A tyrosine on a helix of a bacterial response regulator receiver protein lay at the centre of this binding site, with charged helical residues on one side and a loop on the other. The binder was an antibody Fv, numbered here sequentially along each chain. All structures and outcomes below came from computational prediction, and real binding may differ.

Target sequence: MRILYVEDNPELRETIGMLLEGEGHEVVSCASAEEALELDAQQAFDLLVSDVSLPGLSGTDLARRLLEGDPLRWVVLCSGYDLGMYPAAWGPNVRTLLKPFDLEELEQLLGSINDAVAPPAAGA

Starting design: VH: EVQLQQSGAELVRPGSSVKISCKGSGYDFTEGVMNWVKQRPGQGLEWIGQISPGLGYTNYNGKFKGKATLTADKSSSTAYMQLSSLTSEDSAVYFCASLFYEDEVEFRFWGQGTSVTVSS VL: DIVLTQSPASLTVSLGQRATISCRASESLLKYNNNYLHWYQQKPGQPPKLLIYRASNLESGIPARFSGSGSRTDFTLTINPVEADDVATYYCQQDYTVSVTFGGGTKLEIK

Here is the predicted structure of the unmutated complex.
Amino acid sequence: MRILYVEDNPELRETIGMLLEGEGHEVVSCASAEEALELDAQQAFDLLVSDVSLPGLSGTDLARRLLEGDPLRWVVLCSGYDLGMYPAAWGPNVRTLLKPFDLEELEQLLGSINDAVAPPAAGA
Amino acid sequence: EVQLQQSGAELVRPGSSVKISCKGSGYDFTEGVMNWVKQRPGQGLEWIGQISPGLGYTNYNGKFKGKATLTADKSSSTAYMQLSSLTSEDSAVYFCASLFYEDEVEFRFWGQGTSVTVSS
Amino acid sequence: DIVLTQSPASLTVSLGQRATISCRASESLLKYNNNYLHWYQQKPGQPPKLLIYRASNLESGIPARFSGSGSRTDFTLTINPVEADDVATYYCQQDYTVSVTFGGGTKLEIK
């Protein structure tokens, strides 16, 4: 998958970004929702993965803005508190991860999303 | 203070449509999720569906697909439910109930209910 | 859809006694550390009133004689001691999925 990853902590951003690339994803990382909006306007992404707690616009604000333009967009929100079913009311492809989550949780979620966005190649 | 104010009682004929409203105040209407619940006389609660007013995204109970249509007007902070092809089975009290962001609980805030009576 | 089965359908208790209402879910409602099961009280002519959220959390303004317990598929609402004001119908509700469902209700009466 081509993933837009939004995380304001530079060490986490680098570490998780490298782990996701190691799993075969193409990852574009940024530190803020504002930068993510600019990147999304310039490039196509299969998935947004965003921390909710960001400087400036929150990850939830970011998700809502991107969902206004594409209601079927895949979004994973990473939160330090339980968002309940609130984000699921925004679209069919919105998911959450509660911090702290382990890498297995993240891998399992992304694997299921990858299966949904990457159907078998035509003519294979 | 969060308040959900519903429109008044409706008396309607079979086969017609009705549109009832729920005005939300005391919170950011566009960040909430408005739910609709049906209750027939002497019976339990039945979820109809929900709308995210900021996005226009809706989810319906399959039983109410084709019966109920949920809309919202952000400028007036008002959610609407239209019921079509009315029959006596649609005679009920209809509640709106708001879910909104973060530490808030599902259906903490309820409207007062709107009675719909379908009679020939 | 997740089916919620409440029992009993009707319950009669004496003032000052303990009332126990059960709700069983067809699937686990546990996600992270939260069970997505809520309890409501409804009196005739009124909207439902939230009592307990996420299985065990007492809503602000609700008397401490109401409590919730349980996890995954089996949940209990306890009223102890029962007072005259508690005559009502009680519903459990889940929002573990976006497809919200309610239990069938339990009518509490005082003899």

In the starting model, VH Val33, Leu99 and Tyr101 gathered around that tyrosine, target Tyr86. VH Glu31, Leu55 and Tyr57 covered the neighbouring surface, while VL Asn34 and Tyr36 hydrogen-bonded to target Asp82. Each step was made on the running best, initially this starting design.

## Step 1: VH Y57T

The predicted effect of VH Y57T was negative. In CDR-H2, Tyr57 had lain against target Ala89, Trp90, Gly91 and Pro92, and with threonine the Fv could not be placed reliably. A short, branched side chain probably could not cover this patch as a broad aromatic ring did.

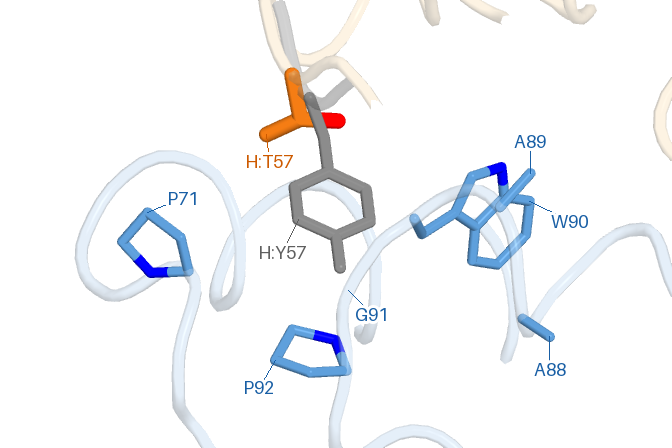
VH Y57T is overlaid on the earlier pose, with the old side chain gray, the new one orange, and target residues, including Ala89, Trp90 and Pro92, blue. In every panel, a dashed line is a polar contact in that particular model; only those that persist from model to model count as bonds in the text.

## Step 2: VH E31M and Y57S

Combining VH E31M with VH Y57S gave a variant that underperformed in silico, with no dependable binding geometry. Glu31 in CDR-H1 had formed a salt bridge with target Arg64, although it also sat near the like-charged Asp61. Methionine removed that charge while serine removed the ring at VH 57, so the cost could not be assigned to either alone.

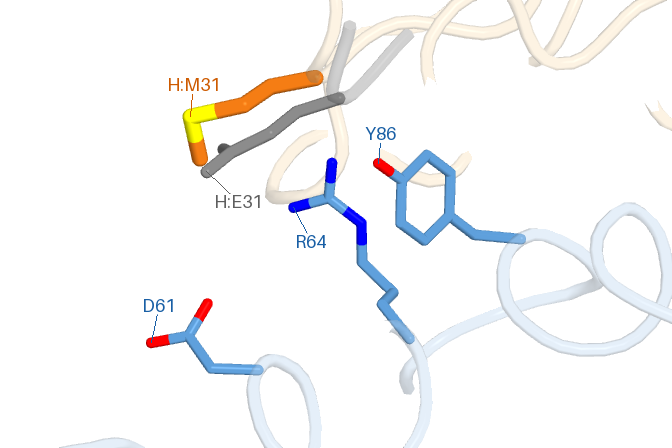
VH E31M is superimposed on the earlier pose beside target Asp61, Arg64 and Tyr86.

## Step 3: VH L55M

With VH L55M, the modelled interface deteriorated. This CDR-H2 leucine had nestled among target Arg64, Leu67, Glu68 and Trp90, whereas the variant's placement was uncertain. Methionine is also hydrophobic, which suggested that leucine's compact, branched shape mattered.

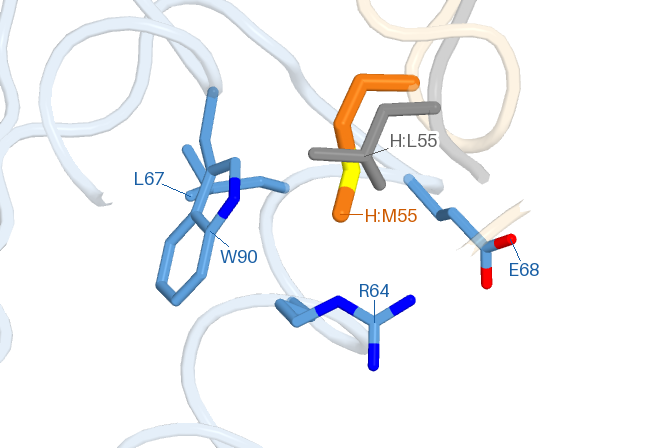
VH L55M is shown among target Arg64, Leu67, Glu68 and Trp90.

## Step 4: VH S52A and VL Y32F

VH S52A and VL Y32F together had a negative predicted effect. VH Ser52 had only grazed target Ala89 and Trp90, and VL Tyr32 in CDR-L1 had rested on target Leu98. Each mutation removed a hydroxyl, but without a trustworthy model of the variant or separate tests, it was unclear which loss mattered.

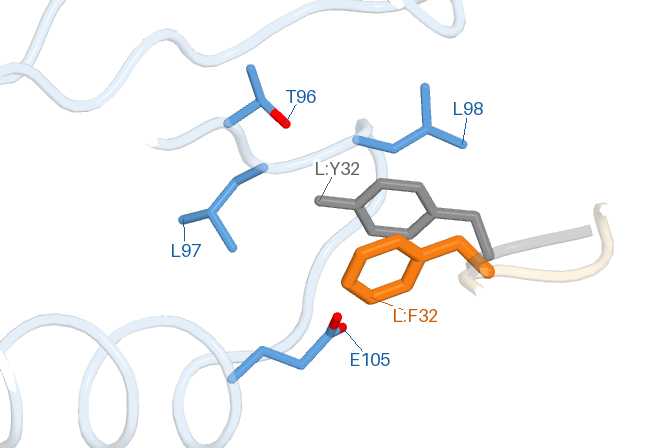
VL Y32F is overlaid on the earlier pose near target Thr96, Leu97, Leu98 and Glu105.

## Step 5: VL D95N

VL D95N underperformed the running best in silico. Asp95 in CDR-L3 had made only glancing contact with target Met85, yet the similarly sized, neutral asparagine left the complex poorly defined. So faint a contact did not explain the result.

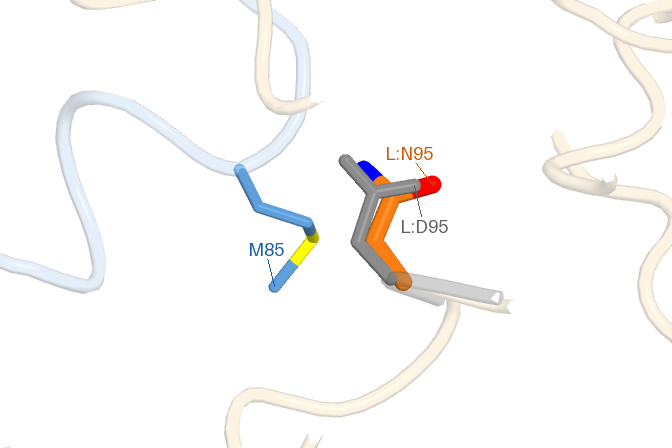
VL D95N is laid over the earlier pose next to target Met85.

## Step 6: VL D95I

The modelled interface deteriorated with VL D95I. Isoleucine offered a hydrophobic partner for target Met85, but no reliable arrangement emerged. Since both polar and nonpolar replacements fared worse, the aspartate's charge may have supported the antibody's own loop structure. The starting design remained the running best.

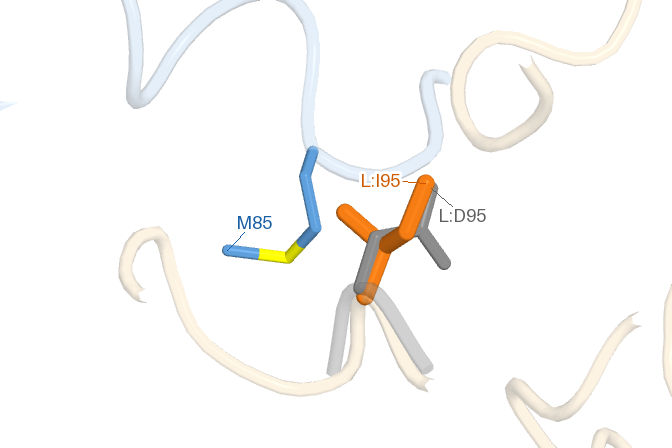
VL D95I is superimposed on the earlier pose beside target Met85.

## Step 7: VH E31K and V33I

The variant carrying VH E31K and VH V33I outperformed the starting design in silico. Reversing the charge at VH 31 exchanged partners: glutamate had paired with target Arg64 and sat close to Asp61, whereas lysine paired with Asp61 and still leaned on the now like-charged Arg64. VH Ile33 kept valine's contacts with target Tyr86 and Ala89 while adding a carbon.

The new salt bridge, fuller packing or both could have been responsible. Both CDR-H1 mutations were carried forward in the new running best.

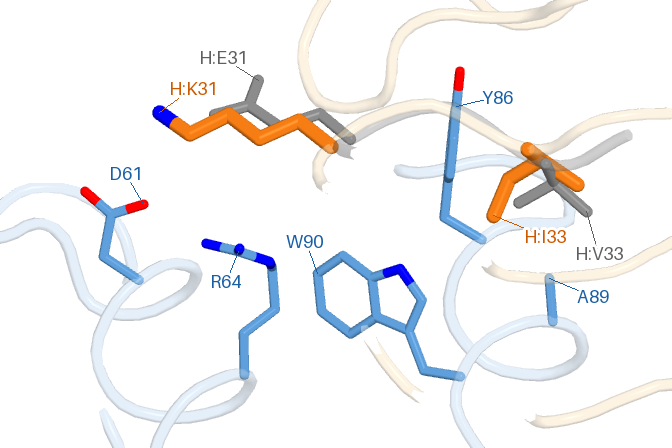
VH E31K and V33I are shown with target Asp61, Arg64, Tyr86, Ala89 and Trp90.

## Step 8: VH L99Y

The predicted effect of VH L99Y was about neutral. In the running best, this CDR-H3 leucine only brushed target Tyr86, and the larger tyrosine packed against it. Closer contact brought no evident advantage, and leucine stayed.

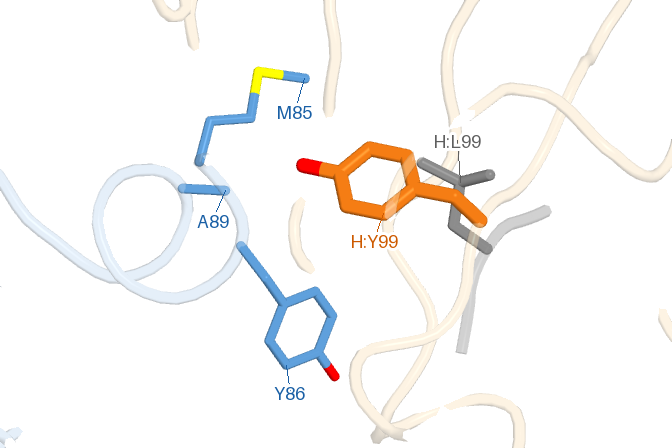
VH L99Y appears beside target Met85, Tyr86 and Ala89.

## Step 9: VH F100L and Y101F

VH F100L with VH Y101F performed about level with the running best in silico. The backbone of VH Phe100 had hydrogen-bonded to target Tyr86, which Leu100 scarcely reached. VH Tyr101 had packed against target Thr60, Arg64, Tyr86 and Trp90 and hydrogen-bonded to Asp61. Phenylalanine lost the Asp61 bond and the Arg64 contact but kept the other packing and a backbone hydrogen bond to Tyr86. The lost interactions seemed dispensable here, and neither mutation was adopted.

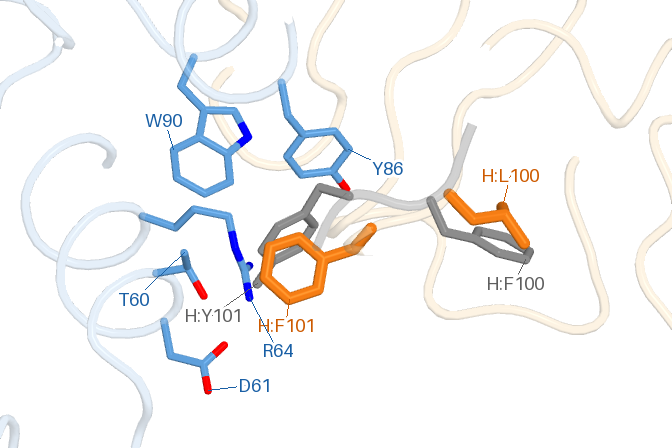
VH F100L and Y101F are drawn with target Thr60, Asp61, Arg64, Tyr86 and Trp90.

## Step 10: VH Y101V

After VH Y101V, the modelled interface was neither clearly better nor worse. Valine gave up the tyrosine's broad packing and hydrogen bonds, retaining only a light touch on target Tyr86. The contacts did not account for this tolerance, a reminder that a well-connected residue need not be essential. Tyrosine was retained.

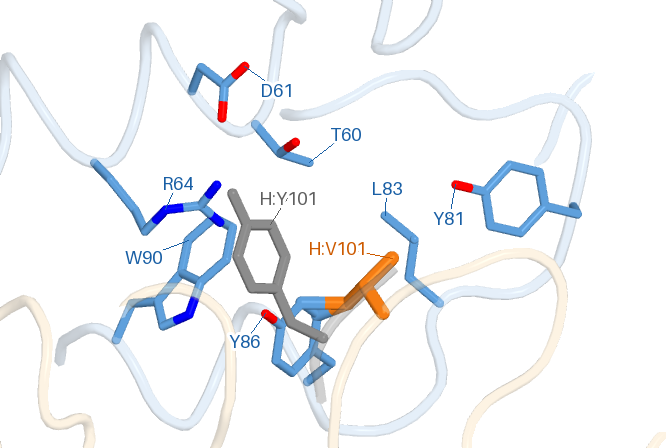
VH Y101V is shown amid target residues including Thr60, Asp61, Tyr86 and Trp90.

## Step 11: VH G54H

VH G54H had a strongly negative predicted effect. Gly54 in CDR-H2 had just reached target Glu68, and with histidine the Fv had no convincing position. Glycine fits tight spaces and permits unusual backbone angles, so crowding or loop strain was a plausible cause.

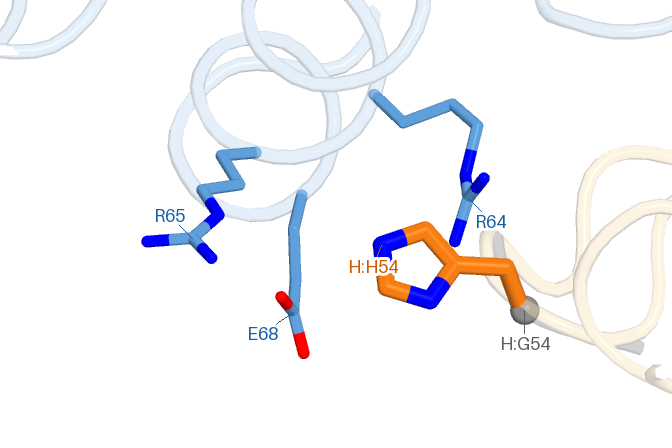
VH G54H is shown near target Arg64, Arg65 and Glu68.

## Step 12: VL Y32W

With VL Y32W, the modelled interface deteriorated sharply. The tyrosine's contact with target Leu98 gave way to an uncertain complex, perhaps because the indole was too bulky or lacked the hydroxyl. Step 4 was also consistent with a preference for tyrosine, although phenylalanine had not been tested alone.

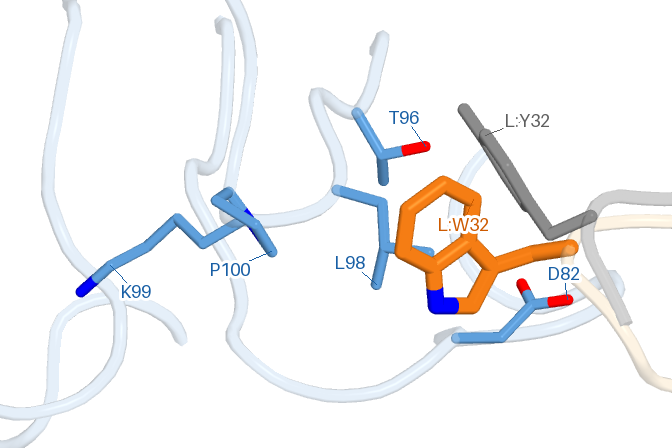
VL Y32W is overlaid on the earlier pose near target Asp82, Thr96, Leu98, Lys99 and Pro100.

## Step 13: VL K31Y and T97D

Together, VL K31Y and VL T97D underperformed in silico. VL Lys31 had lightly contacted target Asp82, and VL Thr97 had skimmed target Met85; the variant could not be positioned with confidence. Both mutations made VL more negative, which may have been unfavorable near Asp82, but their effects were not separated.

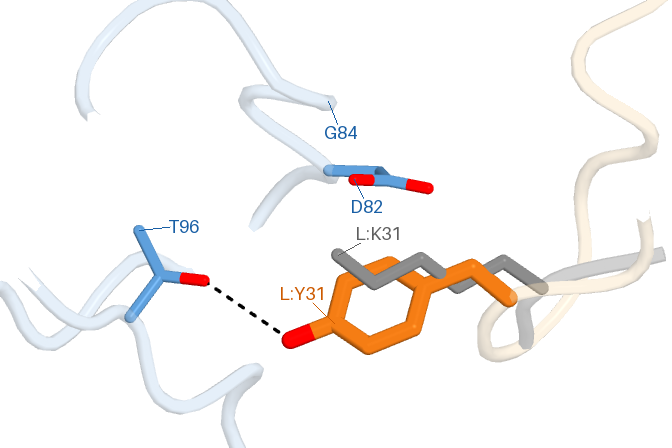
VL K31Y appears with target Asp82, Gly84 and Thr96.

## Step 14: VH Y57T

VH Y57T, now made on the design from step 7, underperformed in silico by a wide margin. Removing the ring that covered target Ala89 through Pro92 again left no reliable complex. The CDR-H1 mutations had apparently not relieved the dependence on this contact.

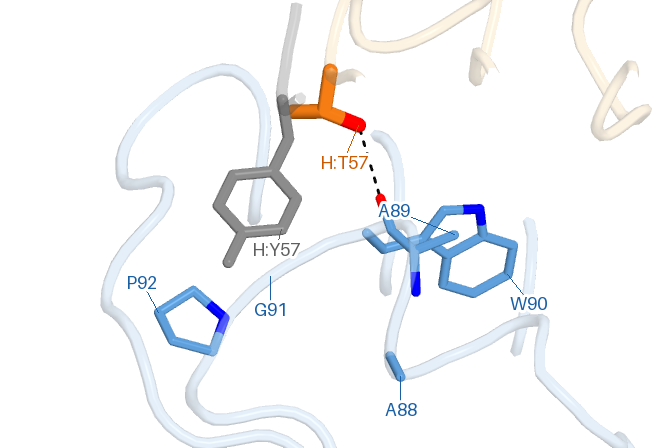
VH Y57T is drawn against target Ala88, Ala89, Trp90, Gly91 and Pro92.

## Step 15: VH E102T

The predicted effect of VH E102T was positive. Glu102 in CDR-H3 had made marginal contact with target Tyr86, and threonine made no persistent contact, so direct interactions did not explain the gain. Removing a negative charge in the neighbourhood of target Asp61 may have eased repulsion. The mutation joined the running best.

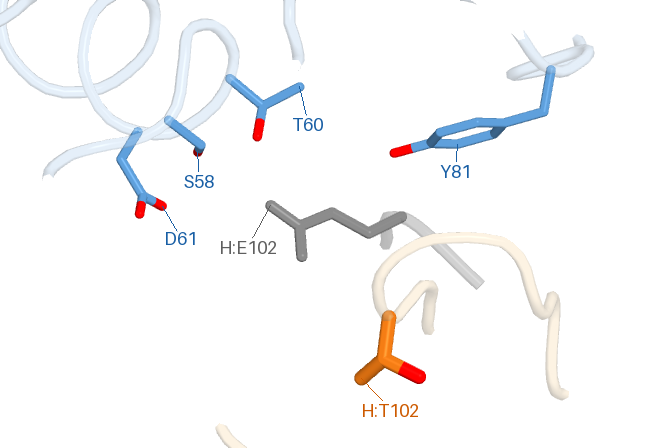
VH E102T is shown with target Ser58, Thr60, Asp61 and Tyr81.

## Step 16: VH F107Q

With VH F107Q, the modelled interface improved greatly. Neither phenylalanine nor glutamine at this CDR-H3 position made lasting contact with the target. Elsewhere, however, VH Leu99 regained its packing against target Tyr86, and VH Tyr101 gained a hydrogen bond to the backbone of target Leu83. Replacing a bulky ring with a flexible polar side chain may have let the loop settle differently. The mutation was kept.

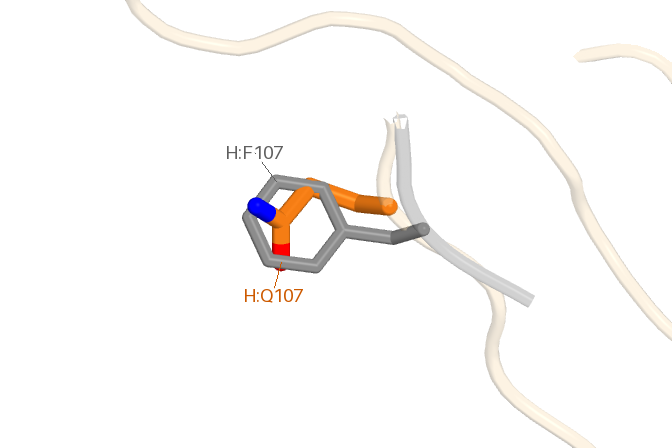
VH F107Q is shown with no target residue close enough to be drawn.

## The final design and what the target favored

The best design overall carried VH E31K, V33I, E102T and F107Q, and it far outperformed the start in silico, with a confidently predicted interface.

Final design: VH: EVQLQQSGAELVRPGSSVKISCKGSGYDFTKGIMNWVKQRPGQGLEWIGQISPGLGYTNYNGKFKGKATLTADKSSSTAYMQLSSLTSEDSAVYFCASLFYTDEVEQRFWGQGTSVTVSS VL: DIVLTQSPASLTVSLGQRATISCRASESLLKYNNNYLHWYQQKPGQPPKLLIYRASNLESGIPARFSGSGSRTDFTLTINPVEADDVATYYCQQDYTVSVTFGGGTKLEIK

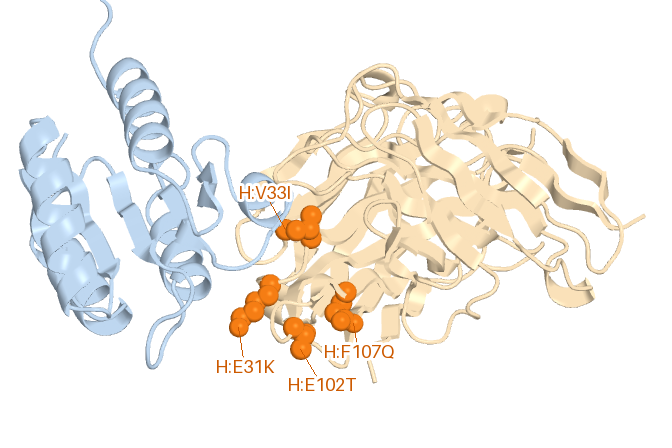
The whole final complex is shown with the target pale blue, the binder pale orange and the side chains that differ from the start as orange spheres.

The predictions favored hydrophobic packing around target Tyr86, supplied by VH Ile33, Leu99 and Tyr101, alongside VH Lys31 paired with target Asp61. Lys31 and Ile33 were supported only as a pair. In CDR-H2, the preference was for a branched leucine at VH 55 against target Leu67 and Trp90, a broad tyrosine at VH 57 over target Ala89 through Pro92, and glycine at VH 54.

In the final model, target Asp82 drew polar and positive partners: VL Asn34 and Tyr36 supplied hydrogen bonds, and VL Arg54 a salt bridge. VH Lys74 paired with target Glu68, and VL Val98 covered target Met85 and Ala88, although none of these binder positions was tested by mutation. VH 99 and 101 tolerated substitution, but were not retested once Tyr101 was bonded to the backbone of target Asp82 and Leu83.

The predictions argued against shrinking VH Tyr57, enlarging VH Gly54, or replacing VH Leu55, VL Asp95 or the VL Tyr32 that rested on target Leu98. They favored neutral polar side chains, threonine and glutamine, at VH 102 and 107, where the benefit appeared to be indirect.